Engineer: A tryptophan on a target loop lies at a site rich in phenylalanines and leucines. The target is general odorant-binding protein 99a from Sciaridae, and the binder is an 87-residue minibinder.

Target sequence: MKYFAAVLLLATVVCAEWTTKSLPDLLAARTACVTKHNVPDDALEKYKAWTFPEDDLTRAYVTCIFKEFGLFCDHEGFHVDRLVLQFKTAHGLDVQPKVEDCATKRAEDTTNELWVFRAFKCFTAEHLPLVRAQLTKAN

Starting binder: GVSKKELKQIEEIIKAFLKKNGKDEYLEDVDEIFEKYLKKNDKGSIGKEDFIELAKEVEKLFENADVSSFFGFFLMFFLIEQLDALD

The predicted pose of the binder on its target:
């Protein structure tokens, strides 16, 4: 009887490699995703101002970032366990209900990029208005 | 590089997040972190490497303050978008 030991070894390596992402990982992911999608300077200026328009380019960029983080894949969707690890506090703010609510596929998510972008807005909903208010000097 | 004006805006955003999360006791620590980097740059901006070090100190402050890593993830997205200003 022959078993494909190389397949088992590769599967084991994949499962063992993900760790929470830090700023160097984010810099690498951003560079890769800007290059991959040929993100133009006028779009980057919007993202710098925390403005993420409802367009195909922006959805592709955000989806690329989540894929580069290992938080989403086209085959299985969101890795909720990884999202929870990435978002949790040391002292136990339970983020799992919020993460599950935002990450769960909904009827309007007819493509993966629509899904990821909606979830991204859901994850950041409490923070985005605050950032935009400070950047516009509304205070 | 990131200008002193931009650094003050970032500082105000971080302090607003701490206030929203009931972590007002850490506002002075934010001031101390940012003052360090504002002093480093007599010409009105800081470079990429110094900005990355500032971001690491803020990330550590948020861990110490037990502010949600959800908030820290949001901060990281905000910070990576700022780094285009360094190119």
């Amino acid at each position: 009887m022959k078993y494909f030991a190389a397949v088992l070894l590769l599967a084991t390596v994949v499962c063992a490699e993900w760790t929470t992402k830090s700023l160097p990982d984010l810099l690498a992911a951003r560079t890769a995703c800007v290059t991959k999608h040929n993100v133009p300077d006028d779009a980057l200026e919007k993202y710098k101002a925390w403005t993420f328009p409802e367009d195909d380019l922006t959805r592709a960029y955000v989806t690329c970032i989540f894929k580069e983080f290992g938080l989403f894949c086209d085959h299985e969707g969101f890795h909720v366990d990884r999202l929870v690890l990435q978002f949790k506090t040391a002292h136990g703010l339970d983020v799992q209900p919020k993460v599950e609510d935002c990450a769960t596929k909904r009827a309007e998510d007819t493509t993966n990029e629509l899904w990821v972008f909606r979830a991204f807005k859901c994850f950041t909903a409490e923070h985005l208005p605050l950032v935009r208010a400070q950047l516009t000097k509304a205070n | 590089g990131v200008s002193k004006k931009e650094l003050k805006q970032i500082e105000e955003i971080i302090k607003a997040f701490l206030k929203k999360n009931g972590k007002d006791e850490y506002l002075e620590d934010v001031d101390e972190i940012f003052e360090k980097y504002l002093k480093k740059n007599d010409k009105g901006s800081i470079g990429k490497e110094d900005f990355i070090e500032l971001a690491k100190e803020v990330e550590k402050l948020f861990e110490n303050a037990d502010v949600s890593s959800f908030f820290g993830f949001f901060l990281m997205f905000f910070l990576i978008e700022q780094l285009d200003a360094l190119d």

How do they meet?

Analyst: All structures and binding effects here are computed, not measured. That tryptophan is the target's Trp50, and the binder's fourth helix lays Phe74, Phe77 and Phe78 against it. The binder's first helix covers the target's Leu130, Val131 and Leu135.

Engineer: What does Phe74→Gln do in the binder?

Analyst: It ranks far worse, so the starting design stays the current lead. Phe74 rests on the target's Trp50 and Thr124, and with glutamine no reliable pose emerges. A polar amide is probably a poor replacement for a ring in this greasy spot.

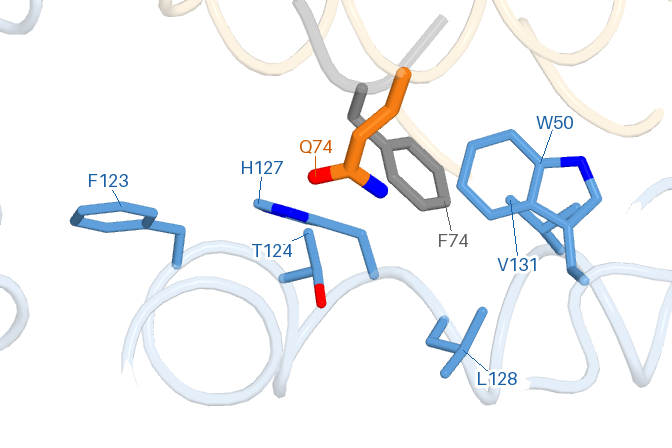
Phe74→Gln near the target's Trp50, Phe123 and Thr124, with the old side chain gray, the new one orange and target residues blue. In every panel, a dashed line is a polar contact in that particular model; the text follows the consensus of the predictions, so the two can differ.

Engineer: And Asp66→Tyr + Phe73→Asp?

Analyst: The pair is predicted to diminish binding sharply and is dropped. Asp66 hydrogen-bonds to the target's Ala90 and His91, while Phe73 nestles against the target's Phe69, Leu71, Gln86 and Phe87. The mutant's placement is uncertain. Lost hydrogen bonds or a charge among nonpolar groups could each be responsible.

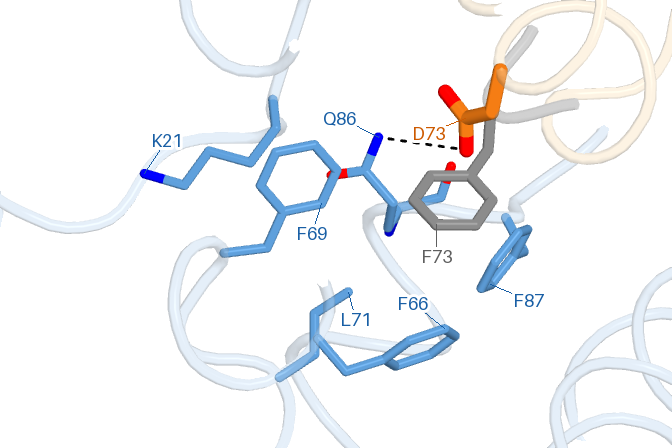
Phe73→Asp beside the target's Phe69, Leu71 and Phe87.

Engineer: What about a positive charge there, in Gln9→His + Phe73→Arg?

Analyst: This mutant also falls far behind in the prediction, with no trustworthy pose. Gln9, on the first helix, only grazes the target's Gln134 and Leu135. That makes the loss of the well-packed Phe73 the likelier cause, though it isn't isolated.

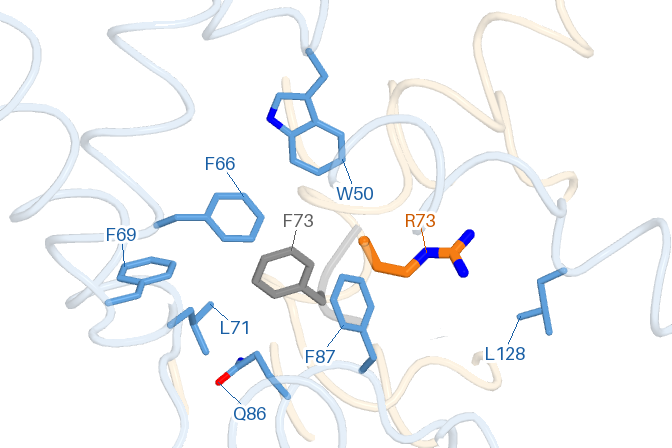
Phe73→Arg with the target's Phe69, Gln86 and Phe87.

Engineer: How does Ile52→Met + Phe77→Leu fare?

Analyst: It ranks about level and isn't kept. On the third helix, methionine retains isoleucine's contact with the target's Leu23 and adds Leu27. Leu77 trades the target's Trp50, Ile65 and Phe120 for Leu26. Both remain hydrophobic, and their effects may offset each other.

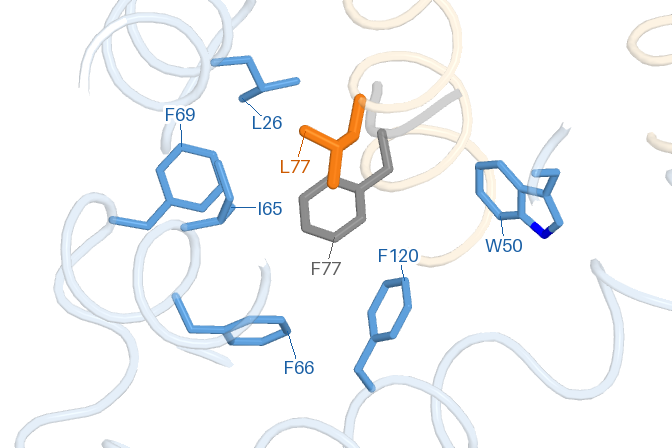
Phe77→Leu amid the target's Leu26, Trp50, Ile65 and Phe120.

Engineer: What happens with Ala85→Pro, in the binder's tail?

Analyst: It is predicted to boost binding and becomes the current lead. Alanine only brushes the target's Lys48, whereas proline settles against the target's Arg30, Val34 and Leu44, with a backbone hydrogen bond to Thr31. The binder's Asp84 loses its salt bridge to that arginine, but Leu83 gains a backbone hydrogen bond to it. The rigid ring plausibly holds the tail on a nonpolar patch.

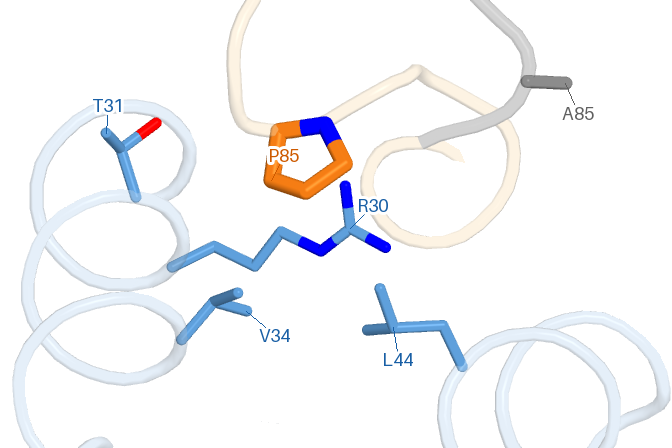
Ala85→Pro by the target's Arg30, Val34 and Leu44, with the old binder laid onto the new pose.

Engineer: And Val67→Ala + Pro85→Glu?

Analyst: That is a much poorer predicted binder, so proline stays. No dependable pose is found. Loop residue Val67 hardly reaches the target's Thr89, so I suspect the flexible, charged glutamate replacing proline's packing, although either substitution could contribute.

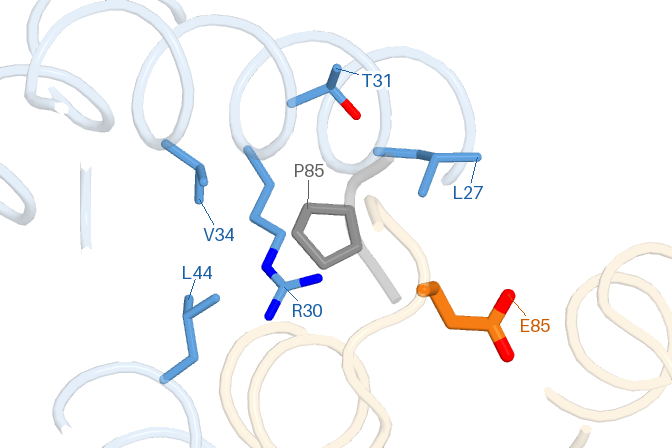
Pro85→Glu near the target's Arg30, Val34 and Leu44, with the mutant laid onto the earlier design's pose.

Engineer: What does Gln9→Glu + Lys20→Tyr do on the first helix?

Analyst: Predicted binding is essentially unchanged, and neither is adopted. Position 9 touches the target's Ala138 either way. Tyr20 keeps lysine's contact with the target's Leu130 but loses its hydrogen bond to the Glu126 backbone, which appears dispensable.

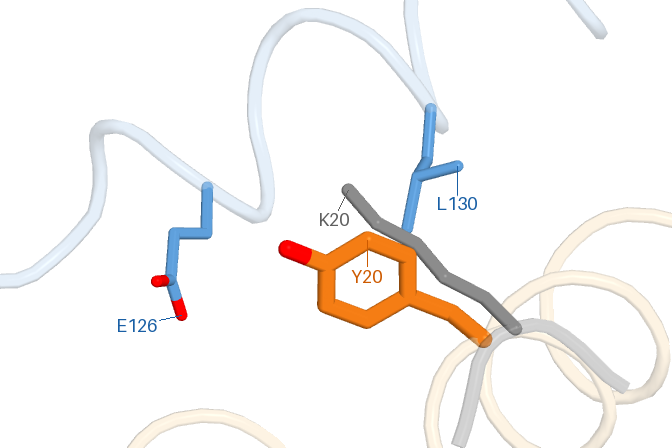
Lys20→Tyr next to the target's Glu126 and Leu130.

Engineer: How about Phe74→Glu + Phe78→Leu?

Analyst: It ranks far worse and is discarded, lacking any convincing pose. In the current lead, Phe74 sits among the target's Phe66, Phe87, Phe120, Phe123 and Thr124, and Phe78 meets the target's Trp50 and Leu135. Burying a carboxylate would be costly, consistent with the glutamine result, but Leu78's share is unknown.

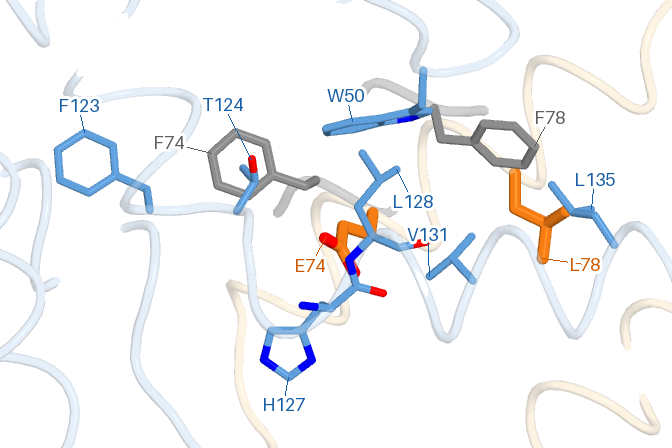
Phe74→Glu + Phe78→Leu with the target's Trp50, Phe123, Thr124 and Leu135.

Engineer: What about Pro85→Asn by itself?

Analyst: It is predicted to bind more weakly, so the current lead stands. Asparagine finds no lasting contact in place of proline's, and the binder's Leu83 loses its backbone bond to the target's Arg30. This supports the idea that proline anchors the tail.

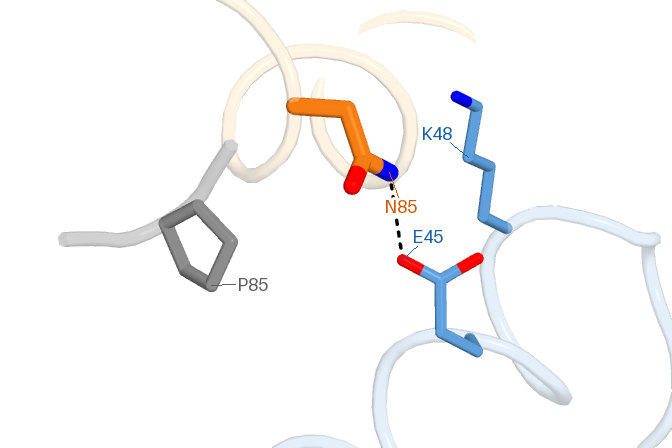
Pro85→Asn with the target's Glu45 and Lys48, the old binder laid onto the new pose.

Engineer: And Glu6→Trp + Ile13→Arg?

Analyst: The pair comes out far behind in the prediction and is set aside. Glu6 forms a salt bridge with the target's Lys48, and Ile13 fits against the target's Val131, Gln134 and Leu135. The mutant has no credible pose. It removes a charge pair and puts a charge on a nonpolar face, and either might explain that.

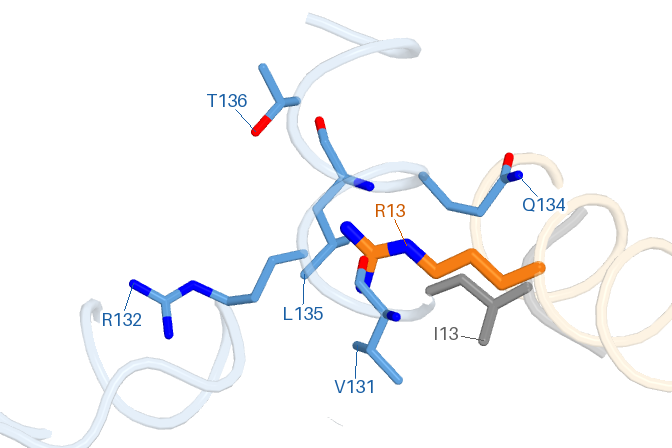
Ile13→Arg near the target's Val131, Gln134 and Leu135, with the mutant laid onto the earlier design's pose.

Engineer: Does Lys20→Ile matter?

Analyst: The ranking hardly moves, and lysine stays. Like tyrosine, isoleucine leans on the target's Leu130 without bonding to the Glu126 backbone. The position seems tolerant.

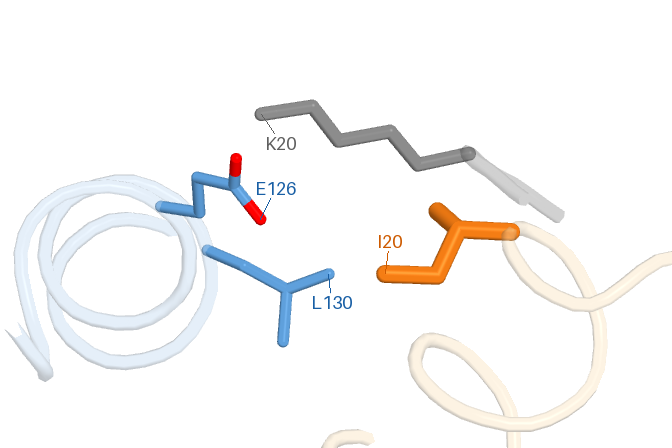
Lys20→Ile beside the target's Glu126 and Leu130.

Engineer: What does Leu83→Glu do in the tail?

Analyst: It is a poorer predicted binder and isn't kept. Leucine's backbone bonds to the target's Arg30, while glutamate makes no stable contact. The binder's Phe73 and Phe74 also lose some packing. Since the lost bond comes from the backbone, the side chain probably acts indirectly by shifting the tail.

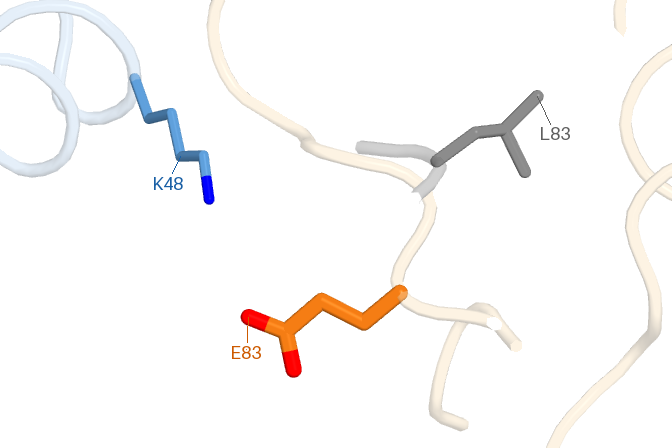
Leu83→Glu with the target's Lys48, the old binder laid onto the new pose.

Engineer: How does Gln9→Glu + Phe77→Trp compare?

Analyst: It is predicted to bind more tightly, and both substitutions enter the current lead. Tryptophan keeps phenylalanine's contacts with the target's Trp50, Ile65 and Phe120 and also reaches Leu26 and Phe66. Position 9 still touches the target's Ala138, and the binder's Glu59 gains a hydrogen bond to the target's Leu23 backbone. Fuller filling of the pocket is the likely reason, though Trp77 isn't assessed alone.

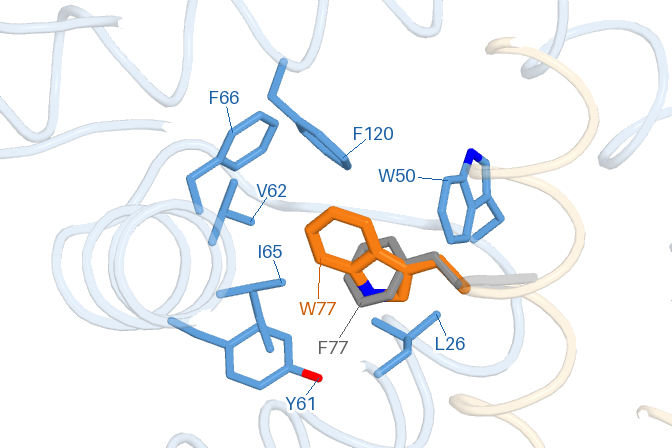
Phe77→Trp among the target's Leu26, Trp50, Ile65, Phe66 and Phe120.

Engineer: And Glu59→Ser + Phe73→Leu?

Analyst: Predicted binding drops steeply, with no reliable pose, so the current lead holds. The pair alters both that new hydrogen-bonding residue and the ring lying against the target's Phe69, Gln86 and Phe87. Hydrophobicity alone may not suffice at position 73, but the serine confounds that reading.

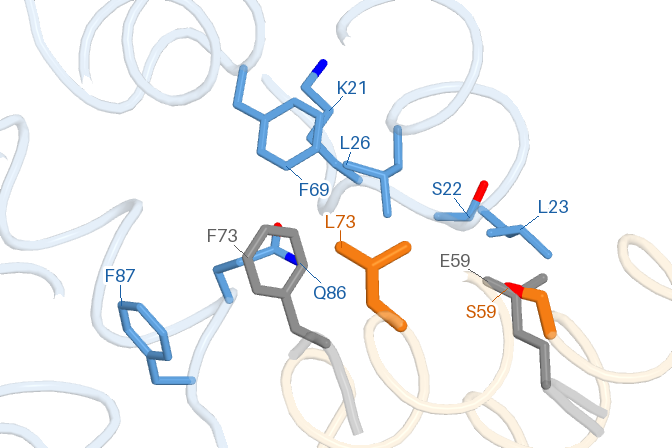
Glu59→Ser + Phe73→Leu with the target's Leu23, Phe69, Gln86 and Phe87.

Engineer: What happens with Phe71→Asn, on the fourth helix?

Analyst: It ranks better and is carried forward. Both side chains touch the target's His127, and the only other change is that the binder's Phe74 loses contact with the target's Trp50. The contacts don't explain the gain.

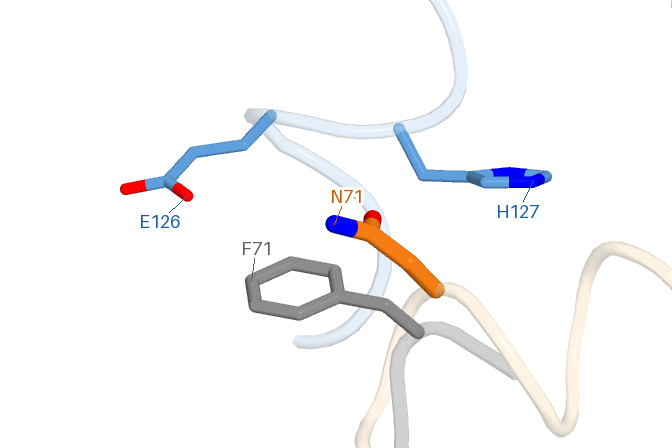
Phe71→Asn near the target's Glu126 and His127.

Engineer: What about Ser69→Gly + Asn71→Ala?

Analyst: This mutant comes out ahead in the prediction and becomes the current lead. Ser69 only skims the target's Phe87, Lys88 and Thr89, whereas Gly69 forms a backbone-to-backbone hydrogen bond with that phenylalanine. Ala71 still touches the target's His127, and the binder's Asp66 regains bonds to the target's Ala90 and His91 backbone. Glycine may let the loop approach more closely, and alanine suits a helix, but their contributions can't be separated.

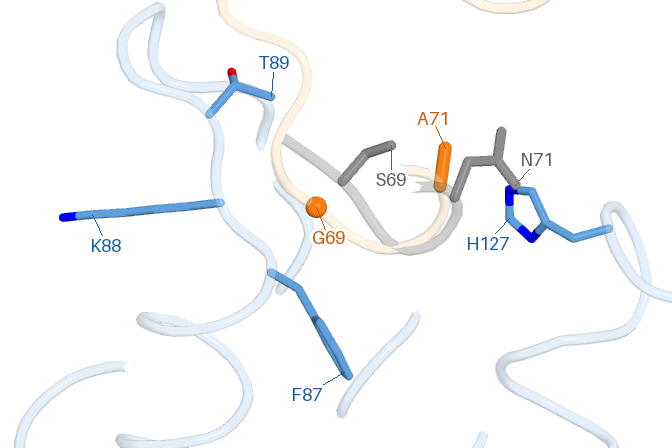
Ser69→Gly + Asn71→Ala with the target's Phe87, Lys88, Thr89 and His127.

Engineer: And Phe74→Val?

Analyst: It ranks about the same, and phenylalanine stays. Valine keeps the target's Trp50 and Thr124 and adds His127, while losing Phe87, Phe120 and Phe123. Given the glutamine and glutamate mutants, nonpolar character seems to matter more than a ring, at least with Trp77 present.

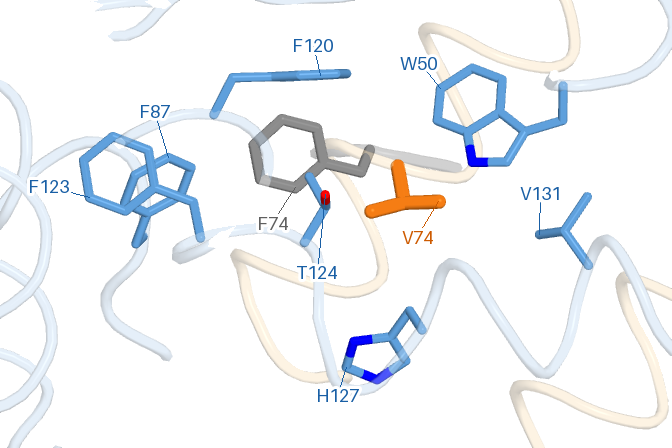
Phe74→Val amid the target's Trp50, Phe123, Thr124 and His127.

Engineer: What does Lys20→Tyr do alone?

Analyst: It makes no real difference to predicted binding and isn't adopted. Lysine now scarcely reaches the target's Glu126. Tyrosine rests against it, but an added contact at this tolerant position apparently buys little.

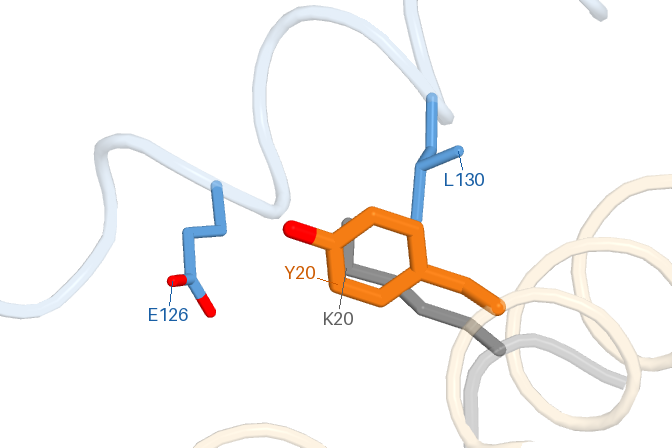
Lys20→Tyr with the target's Glu126 and Leu130.

Engineer: Which design is best overall?

Analyst: The one carrying Gln9→Glu + Ser69→Gly + Phe71→Ala + Phe77→Trp + Ala85→Pro. It ranks far better than the start, and its interface is confidently predicted.

Final binder: GVSKKELKEIEEIIKAFLKKNGKDEYLEDVDEIFEKYLKKNDKGSIGKEDFIELAKEVEKLFENADVSGFAGFFLMWFLIEQLDPLD

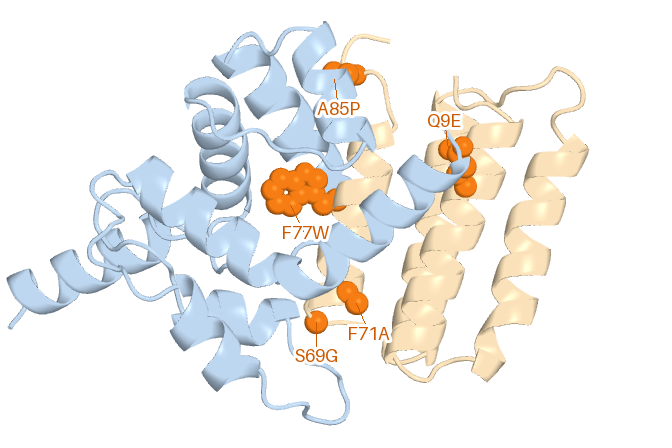
The whole final complex, with the target pale blue, the binder pale orange and side chains that differ from the start as orange spheres.

Engineer: So what does this target want from a binder?

Analyst: The predictions favor a hydrophobic fourth helix, with Trp77 in the pocket by the target's Trp50 and Phe120, a nonpolar residue at 74, and Phe73 against the target's Phe69 and Phe87. The evidence for positions 73 and 77 comes only from paired substitutions. The binder's Phe70 and Phe78 extend that surface, and Glu81 pairs with the target's Arg30.

Around this core, they favor Pro85 and Leu83 in the tail, a residue smaller than phenylalanine at 71, and Gly69 alongside Ala71. Binder position 20 is forgiving. Glu6, Ile13, Glu59 and Asp66 are safest retained, although none is changed alone. Above all, the predictions argue against polar or charged side chains at binder positions 73 and 74, and against polar replacements at 83 and 85.